# Fitting a helical minibinder to NudE

Much of this site on NudE, an ADP compounds hydrolase from Pseudomonadaceae, consists of nonpolar side chains on helices, bordered by loops with polar groups. A binder has to fit that uneven surface and compensate any polar group it takes away from water.

Target sequence: MRSLPTILKTELRARSDWFQIEALHLEFANGQQRVYERLRGSGYESVLVVALADPQHVLLVREYAVGVEQRVLGLPKGGVEPGETTLQAANRELMEEVGLRAGRLRELGTLTLAPGHLCHSCRVVLAEDLQPCIATGDEPEPLEVMQVPLSQLPALVASGELQEARAIAALFMALSRSSRI

Starting binder, 64 residues: MTFQEQFLEAADTMSPEQLEVYKFKLLAAAAEWLEAIERDPDATPEEREAARSFMRSVLELMRR

In silico complex, binder last:
Amino acid sequence: MRSLPTILKTELRARSDWFQIEALHLEFANGQQRVYERLRGSGYESVLVVALADPQHVLLVREYAVGVEQRVLGLPKGGVEPGETTLQAANRELMEEVGLRAGRLRELGTLTLAPGHLCHSCRVVLAEDLQPCIATGDEPEPLEVMQVPLSQLPALVASGELQEARAIAALFMALSRSSRI
Amino acid sequence: MTFQEQFLEAADTMSPEQLEVYKFKLLAAAAEWLEAIERDPDATPEEREAARSFMRSVLELMRR
């Protein structure tokens, strides 16, 4: 296994309120140098929450996604704020987007998004024992919250309503064990 | 029946057009799941096998 290339220099090429384009000057083991670019957001860590209302129902939300200019069905999600743990962020996002607080949370692993270009990772959290709470989120529009039977998820994927591969993978990560019965 | 087995079984009732879309979505999700599990030092042998077995089944589905 070859050593990782050496980062000789990191250079900011462009920035906006939310994004930065960084150029990394790399030296590979054979002495060749290359410049690669990556996109970095204002934060690089987020959570994706598999929230079970009961053993047979999962919560999905429909939220506007500017990248595709449509409301997209998926899992509750959001960025980790400074000073938060992954589990604290997951519960906060659940409270803000869904109006529920989880009594039991467990981190299941990490998914990446286009790691050849994006500096971003997403922690998958299983949330159970949900209780109503007062939401204090500042979402620009109400999110549609759906309690969905697990048995209906294949149909939502087949119809094209549930499209995001990471959401589907997170569902497998949380629910794949036969002992989940 | 496991959660992932329900997804494989659902394919049997789909039209060819639905199946084409479905199988590629499952392939993408299976790849994401497998990568996450293989990178996780705390994943149990059972979790690793579930992801690997699902990927094998999805690859077989792709042959349809």
């Amino acid at each position: 296994m070859r050593s990782l290339p050496t980062i000789l220099k990191t250079e900011l090429r462009a920035r906006s309120d939310w994004f930065q384009i960084e150029a990394l000057h790399l030296e590979f083991a054979n002495g060749q140098q290359r410049v690669y670019e990556r996109l970095r957001g204002s934060g690089y860590e987020s959570v994706l929450v598999v929230a079970l209302a009961d053993p047979q129902h999962v919560l999905l939300v429909r939220e506007y996604a500017v990248g595709v200019e449509q409301r997209v069905l998926g899992l509750p999600k959001g960025g980790v704020e400074p000073g938060e743990t992954t589990l604290q962020a997951a519960n906060r996002e659940l409270m803000e987007e869904v109006g529920l607080r989880a009594g039991r949370l467990r981190e299941l692993g990490t998914l990446t998004l286009a790691p050849g270009h994006l500096c971003h990772s997403c922690r998958v959290v299983l949330a159970e024992d949900l209780q109503p709470c007062i939401a204090t989120g500042d979402e620009p529009e109400p999110l549609e919250v759906m309690q969905v039977p697990l048995s209906q998820l294949p149909a939502l994927v087949a119809s094209g309503e549930l499209q995001e591969a990471r959401a589907i993978a997170a569902l497998f990560m949380a629910l794949s064990r036969s002992s989940r019965i | 029946m496991t959660f992932q087995e329900q997804f494989l079984e659902a394919a049997d009732t789909m039209s060819p057009e639905q199946l084409e879309v479905y199988k590629f979505k499952l392939l993408a999700a299976a790849a994401e799941w497998l990568e996450a599990i293989e990178r996780d030092p705390d994943a149990t042998p059972e979790e690793r096998e579930a992801a690997r077995s699902f990927m094998r089944s999805v690859l077989e589905l792709m042959r349809r």

Each variant is made from the best design so far, called the parent. All structures and binding effects here are computed, and would need experiments to confirm them.

## F3L

Binder F3, in helix 1, rests against target L153, L171, F172 and L175. What does leucine do there?

Computed binding is essentially unchanged, and the parent stays. Leucine reaches the same residues, suggesting that this contact does not require an aromatic ring.

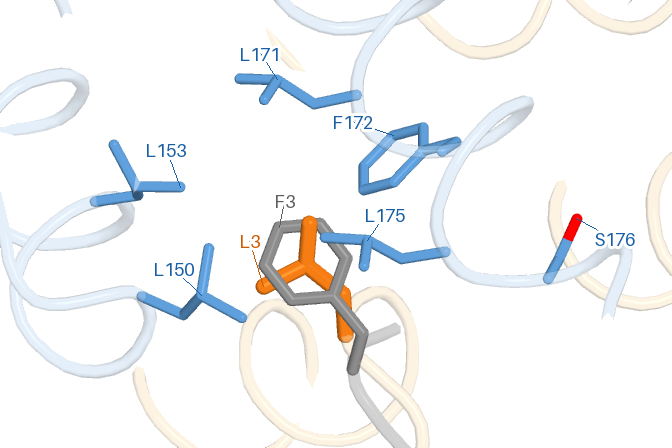
F3L, with the old side chain gray, the new one orange, and target residues including L153, L171, F172 and L175 blue. Here and below, any dashes link polar atoms that lie close in one sampled model; the text counts only contacts that most of the models share.

## Q4P and L19F

Binder Q4, in helix 1, touches target F172 and S176, while L19 in helix 2 has no steady contact. What happens when both change?

The variant is predicted to bind more weakly and is dropped. It cannot be placed reliably on the target, and neither change can be blamed individually.

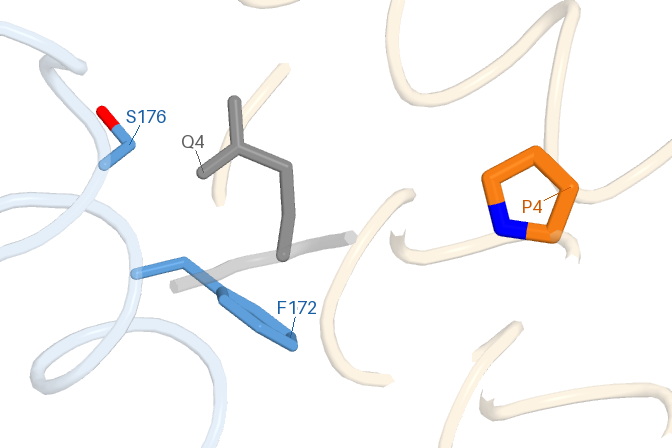
Q4P near target F172 and S176, with the variant laid onto the parent's pose.

## Q4P and K25R

Binder Q4 meets target F172 and S176, and K25 in helix 2 lies against target V157 and Q163. How does this pair of changes fare?

Computed binding goes up sharply, and both changes are kept. P4 retains glutamine's contacts, while R25 hydrogen-bonds to the backbone of target V157 and A158. Arginine may anchor the end of that target helix, although its contribution is not isolated.

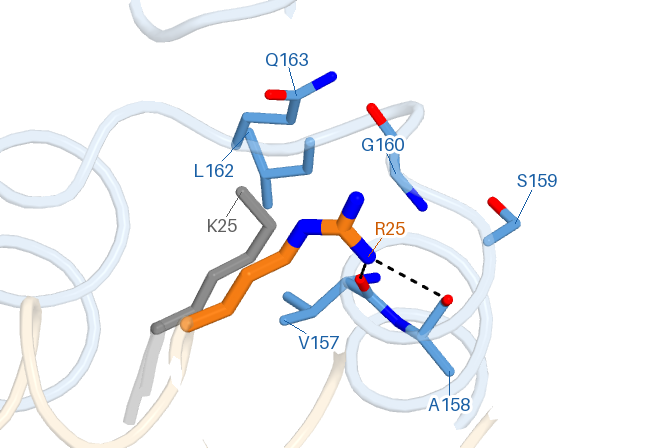
K25R beside target V157, A158, G160 and Q163.

## Y22V

In helix 2, binder Y22 covers target V157 and A158. What follows from substituting valine?

The change is predicted to impair binding severely and is discarded. No dependable pose emerges. Valine may be too short to cover this patch, and it suits helices poorly.

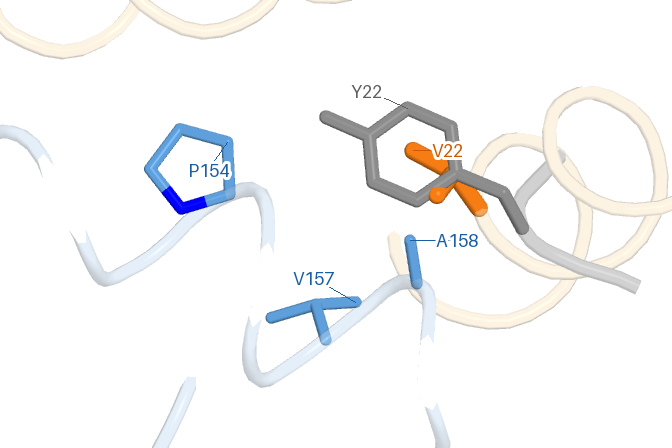
Y22V with target P154, V157 and A158.

## F7S

Binder F7, in helix 1, sits among target L153, P154, V157 and F172. How does serine compare?

Computed binding goes down steeply, so F7 stays. Serine touches only target F172, and binder R25 loses its backbone hydrogen bonds. The ring probably both buries nonpolar surface and helps position the binder.

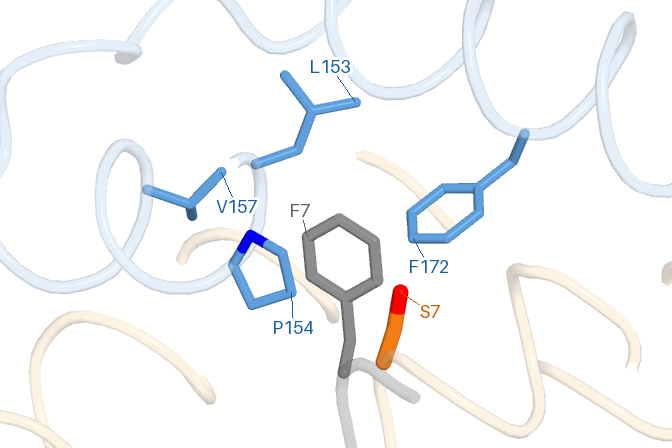
F7S among target L153, P154, V157 and F172.

## F3Y, E32G and A36G

Binder F3 contacts target L150, L153, L171, F172 and L175. In helix 2, E32 meets target A165 and A36 meets target M173. What do a tyrosine and two glycines bring?

This variant is predicted to bind far more weakly and is set aside. Its placement is uncertain. A buried hydroxyl or a helix loosened by glycine could each be responsible.

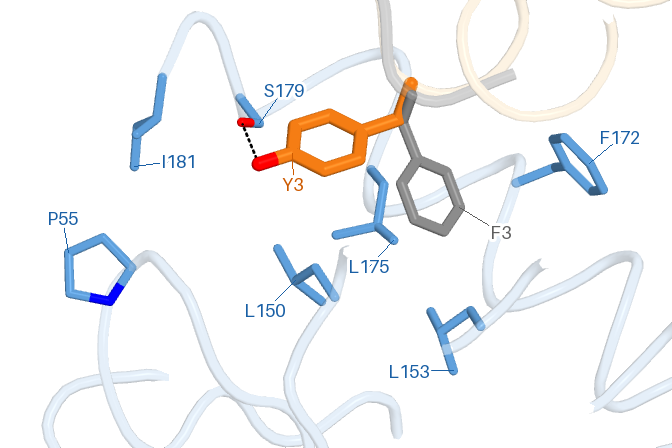
F3Y near target L150, L153, F172 and L175.

## Q18V

Binder Q18, early in helix 2, leans on target A158. What is the effect of valine?

Q18V is predicted to improve binding and joins the parent. Valine only grazes A158, but binder A10 and Y22 regain contact with target P154. A compact nonpolar residue may let its neighbours settle closer.

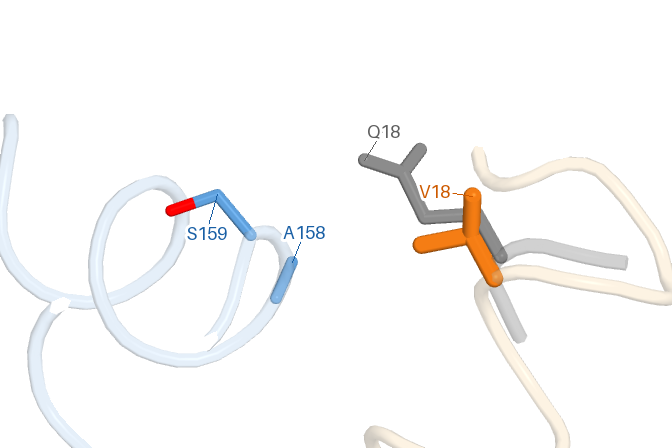
Q18V beside target A158 and S159.

## A28P and E35D

In helix 2, binder A28 brushes target A165, and E35 brushes target T112. What comes of changing both?

Computed binding drops a long way, and neither change is kept. P28 still brushes A165, D35 has no steady contact, and binder A29 loses target F172. Both replacements favor helices less, which may matter in this parent.

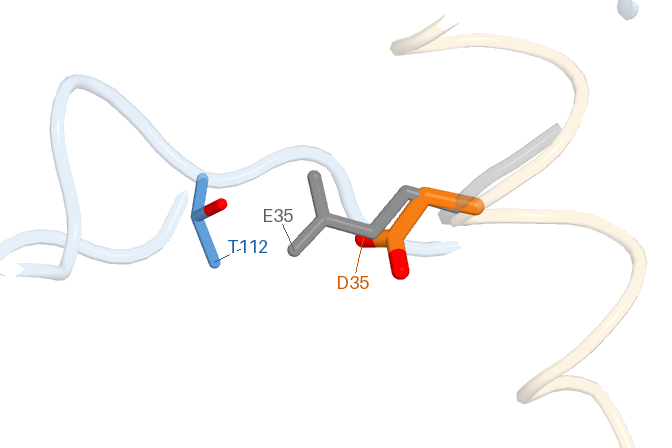
E35D near target T112.

## A29F

Binder A29, in helix 2, faces target I168 and F172. How does phenylalanine fare there?

It is predicted to impair binding greatly, so alanine remains. The model finds no reliable arrangement, plausibly because the gap between the helices cannot hold a ring.

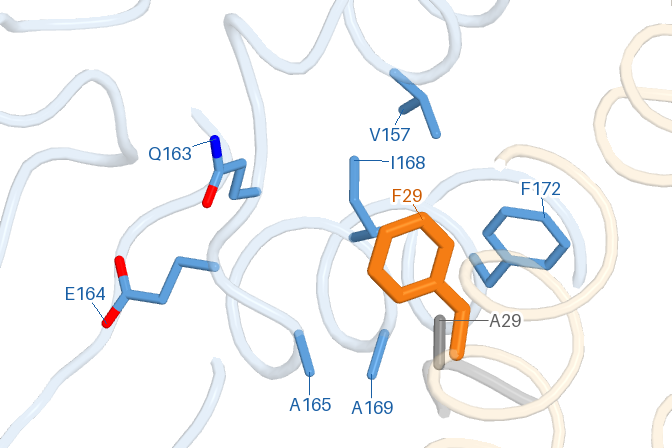
A29F amid target A165, I168, A169 and F172.

## D40N

Binder D40, in a loop, just reaches target L108. What does removing its charge do?

Computed binding holds about level, and the parent is retained. Asparagine makes the same marginal contact, so the charge seems unimportant in this parent.

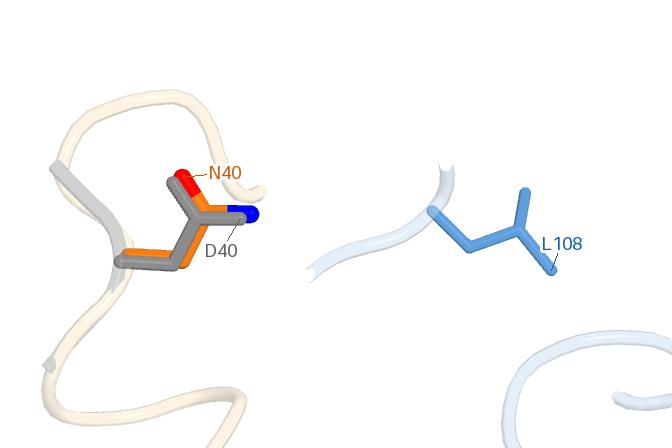
D40N near target L108.

## F54V

From helix 3, binder F54 presses on target F172. What happens with valine?

The variant is predicted to bind much more weakly and is rejected. V54 has no steady contact, and binder E32 and A36 lose target A165 and M173, respectively. New contacts elsewhere, including a hydrogen bond from binder R39 to target T112, apparently cannot replace that packing.

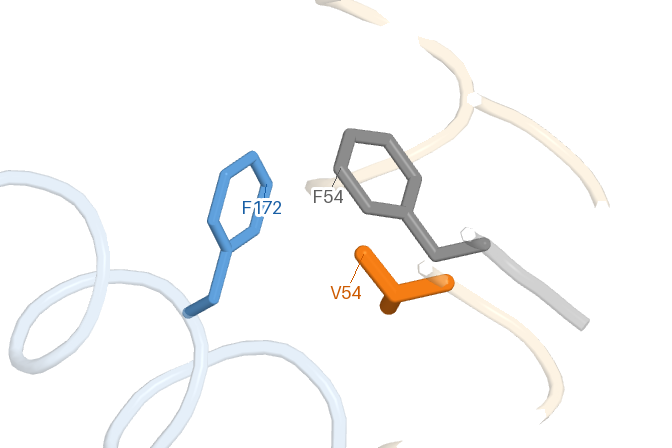
F54V beside target F172.

## F3I and P4W

Binder F3 spans target L150, L153, L171, F172 and L175, while P4 touches target F172 and S176. What does reshaping both side chains do?

Computed binding goes down, and the parent stands. I3 keeps only F172 and L175, and W4 only F172. The helix may sit less snugly, though either change could be the cause.

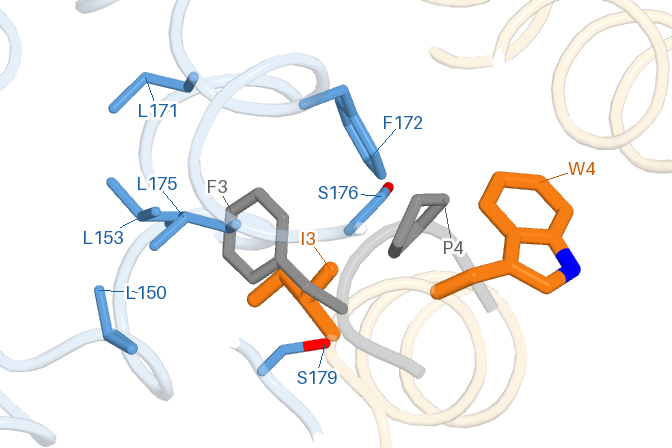
F3I and P4W with target L153, L171, F172, L175 and S176.

## A10S, Y22F and F54M

Binder A10 touches target P154, Y22 covers target P154, V157 and A158, and F54 meets target F172. What results from one change in each helix?

Together they are predicted to impair binding heavily, and none is kept. Without a trustworthy pose, the contacts cannot explain the loss.

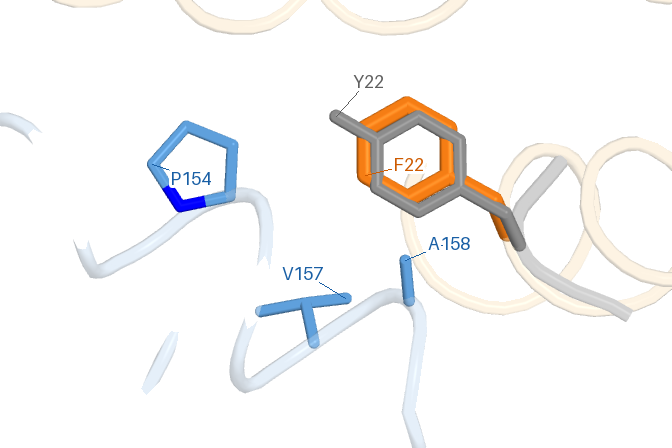
Y22F beside target P154, V157 and A158.

## S57R

Binder S57, in helix 3, has no lasting target contact. What does arginine do here?

Predicted binding barely moves, so the parent stays. R57 also lacks a partner. A salt bridge appears between binder E47 and target R180, with no evident benefit.

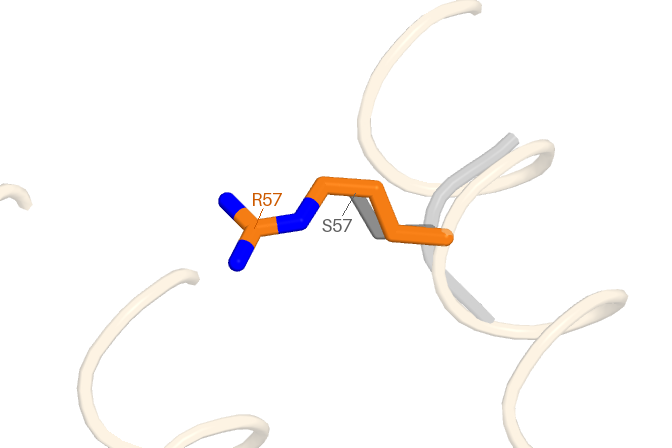
S57R, with no target residue close enough to be drawn.

## A28P

Binder A28 lightly touches target A165. What does proline do by itself?

Computed binding goes down sharply, and the variant is dropped. The contacts are unchanged and offer no explanation. Proline lacks a backbone hydrogen-bond donor and may strain helix 2 in this particular sequence.

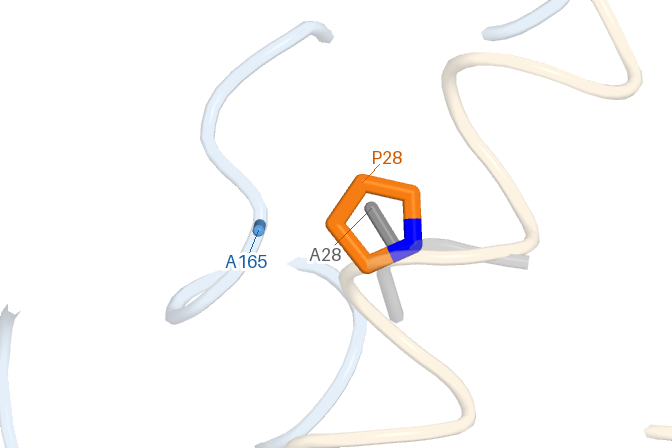
A28P next to target A165.

## T2N and A29L

Binder T2, just before helix 1, grazes target S176, and A29 sits against target I168 and F172. How do asparagine and leucine compare?

The variant is predicted to bind far more weakly and is not kept. It has no reliable pose. As with A29F, crowding at position 29 is plausible, though T2N may contribute.

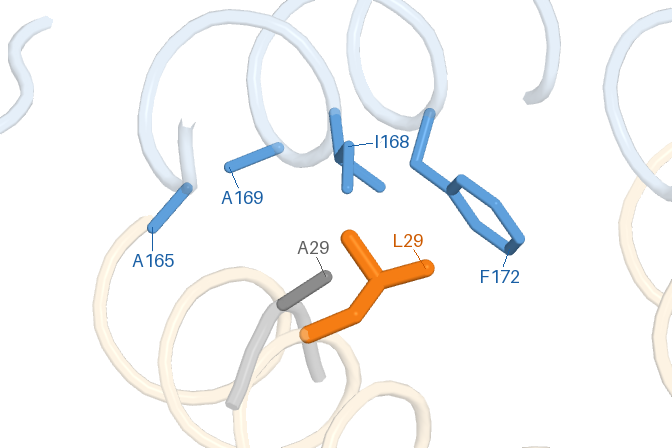
A29L among target A165, I168, A169 and F172.

## V21G, E32D and E47D

Binder E32 rests on target A165, whereas V21 in helix 2 and E47 in helix 3 lack steady contacts. What does shortening all three do?

The variant is predicted to bind more tightly and becomes the parent. D47 forms a salt bridge with target R177 and hydrogen-bonds to the backbone of target S178. D32 skims target L111, A165, R166 and A169, while G21 stays clear. The new polar links may explain the gain, but no change is tested alone.

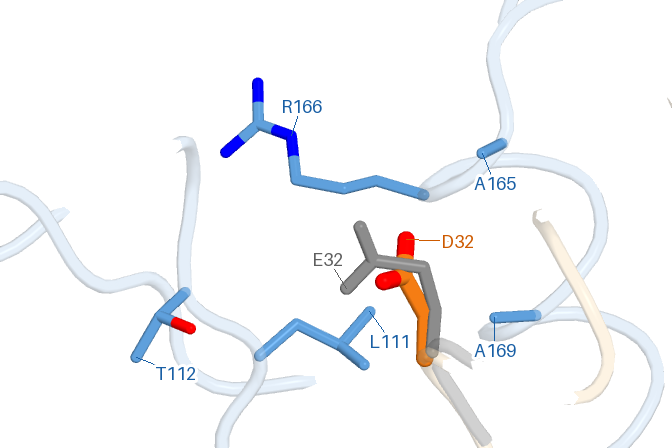
E32D near target L111, A165, R166 and A169.

## A28P and S57R

Binder A28 still only brushes target A165, and S57 has no steady partner. How do proline and arginine fare in this parent?

Computed binding goes up, and both are kept. P28 and binder A29 now lie against target A165, and binder T44 and D47 gain hydrogen bonds to target S178. R57 remains without steady contact. Neither change helps alone in the earlier parent, so their pairing or the three intervening changes may let the helix accommodate proline.

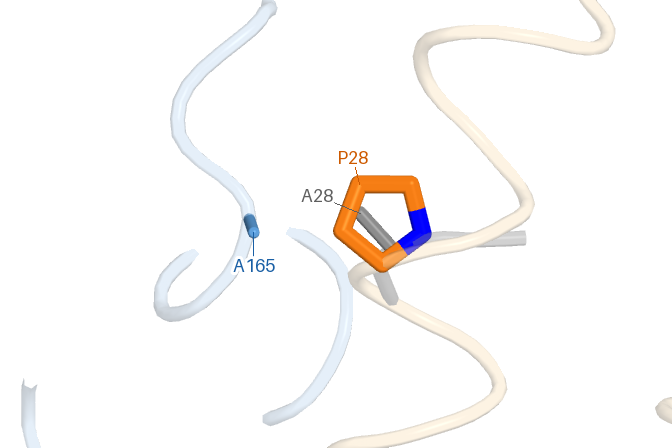
A28P beside target A165.

## What this target wants from a binder

The best design carries Q4P, Q18V, V21G, K25R, A28P, E32D, E47D and S57R, and is predicted to bind far more tightly than the start.

Final sequence: MTFPEQFLEAADTMSPEVLEGYKFRLLPAAADWLEAIERDPDATPEDREAARSFMRRVLELMRR

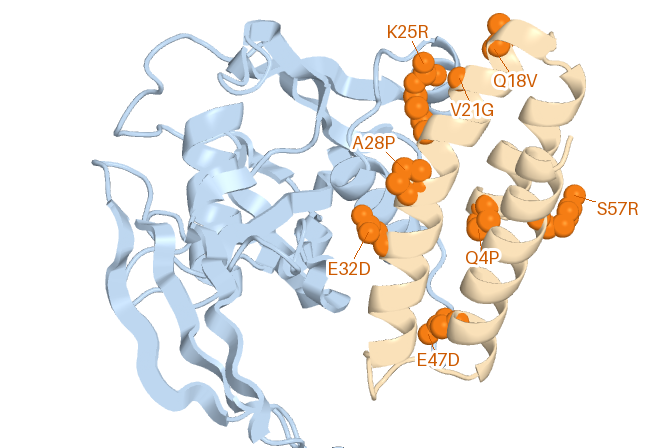
The final complex, with the target pale blue, the binder pale orange and side chains that differ from the start as orange spheres.

The predictions favor large nonpolar side chains around target F172, supplied by binder F3, F7, W33 and F54. Leucine also serves at position 3, and W33 is never varied. Near target V157 and A158, they favor binder Y22, a compact V18 and, introduced together with P4, an R25 that hydrogen-bonds to the backbone. At the rim, binder D40, T44 and D47 offer polar partners to target R177 and S178, though their separate contributions are unknown.

The predictions argue against small replacements at binder positions 7, 22 and 54, and against bulk at position 29. Proline at 28 is favored only alongside other changes, so it needs reassessing in each new parent.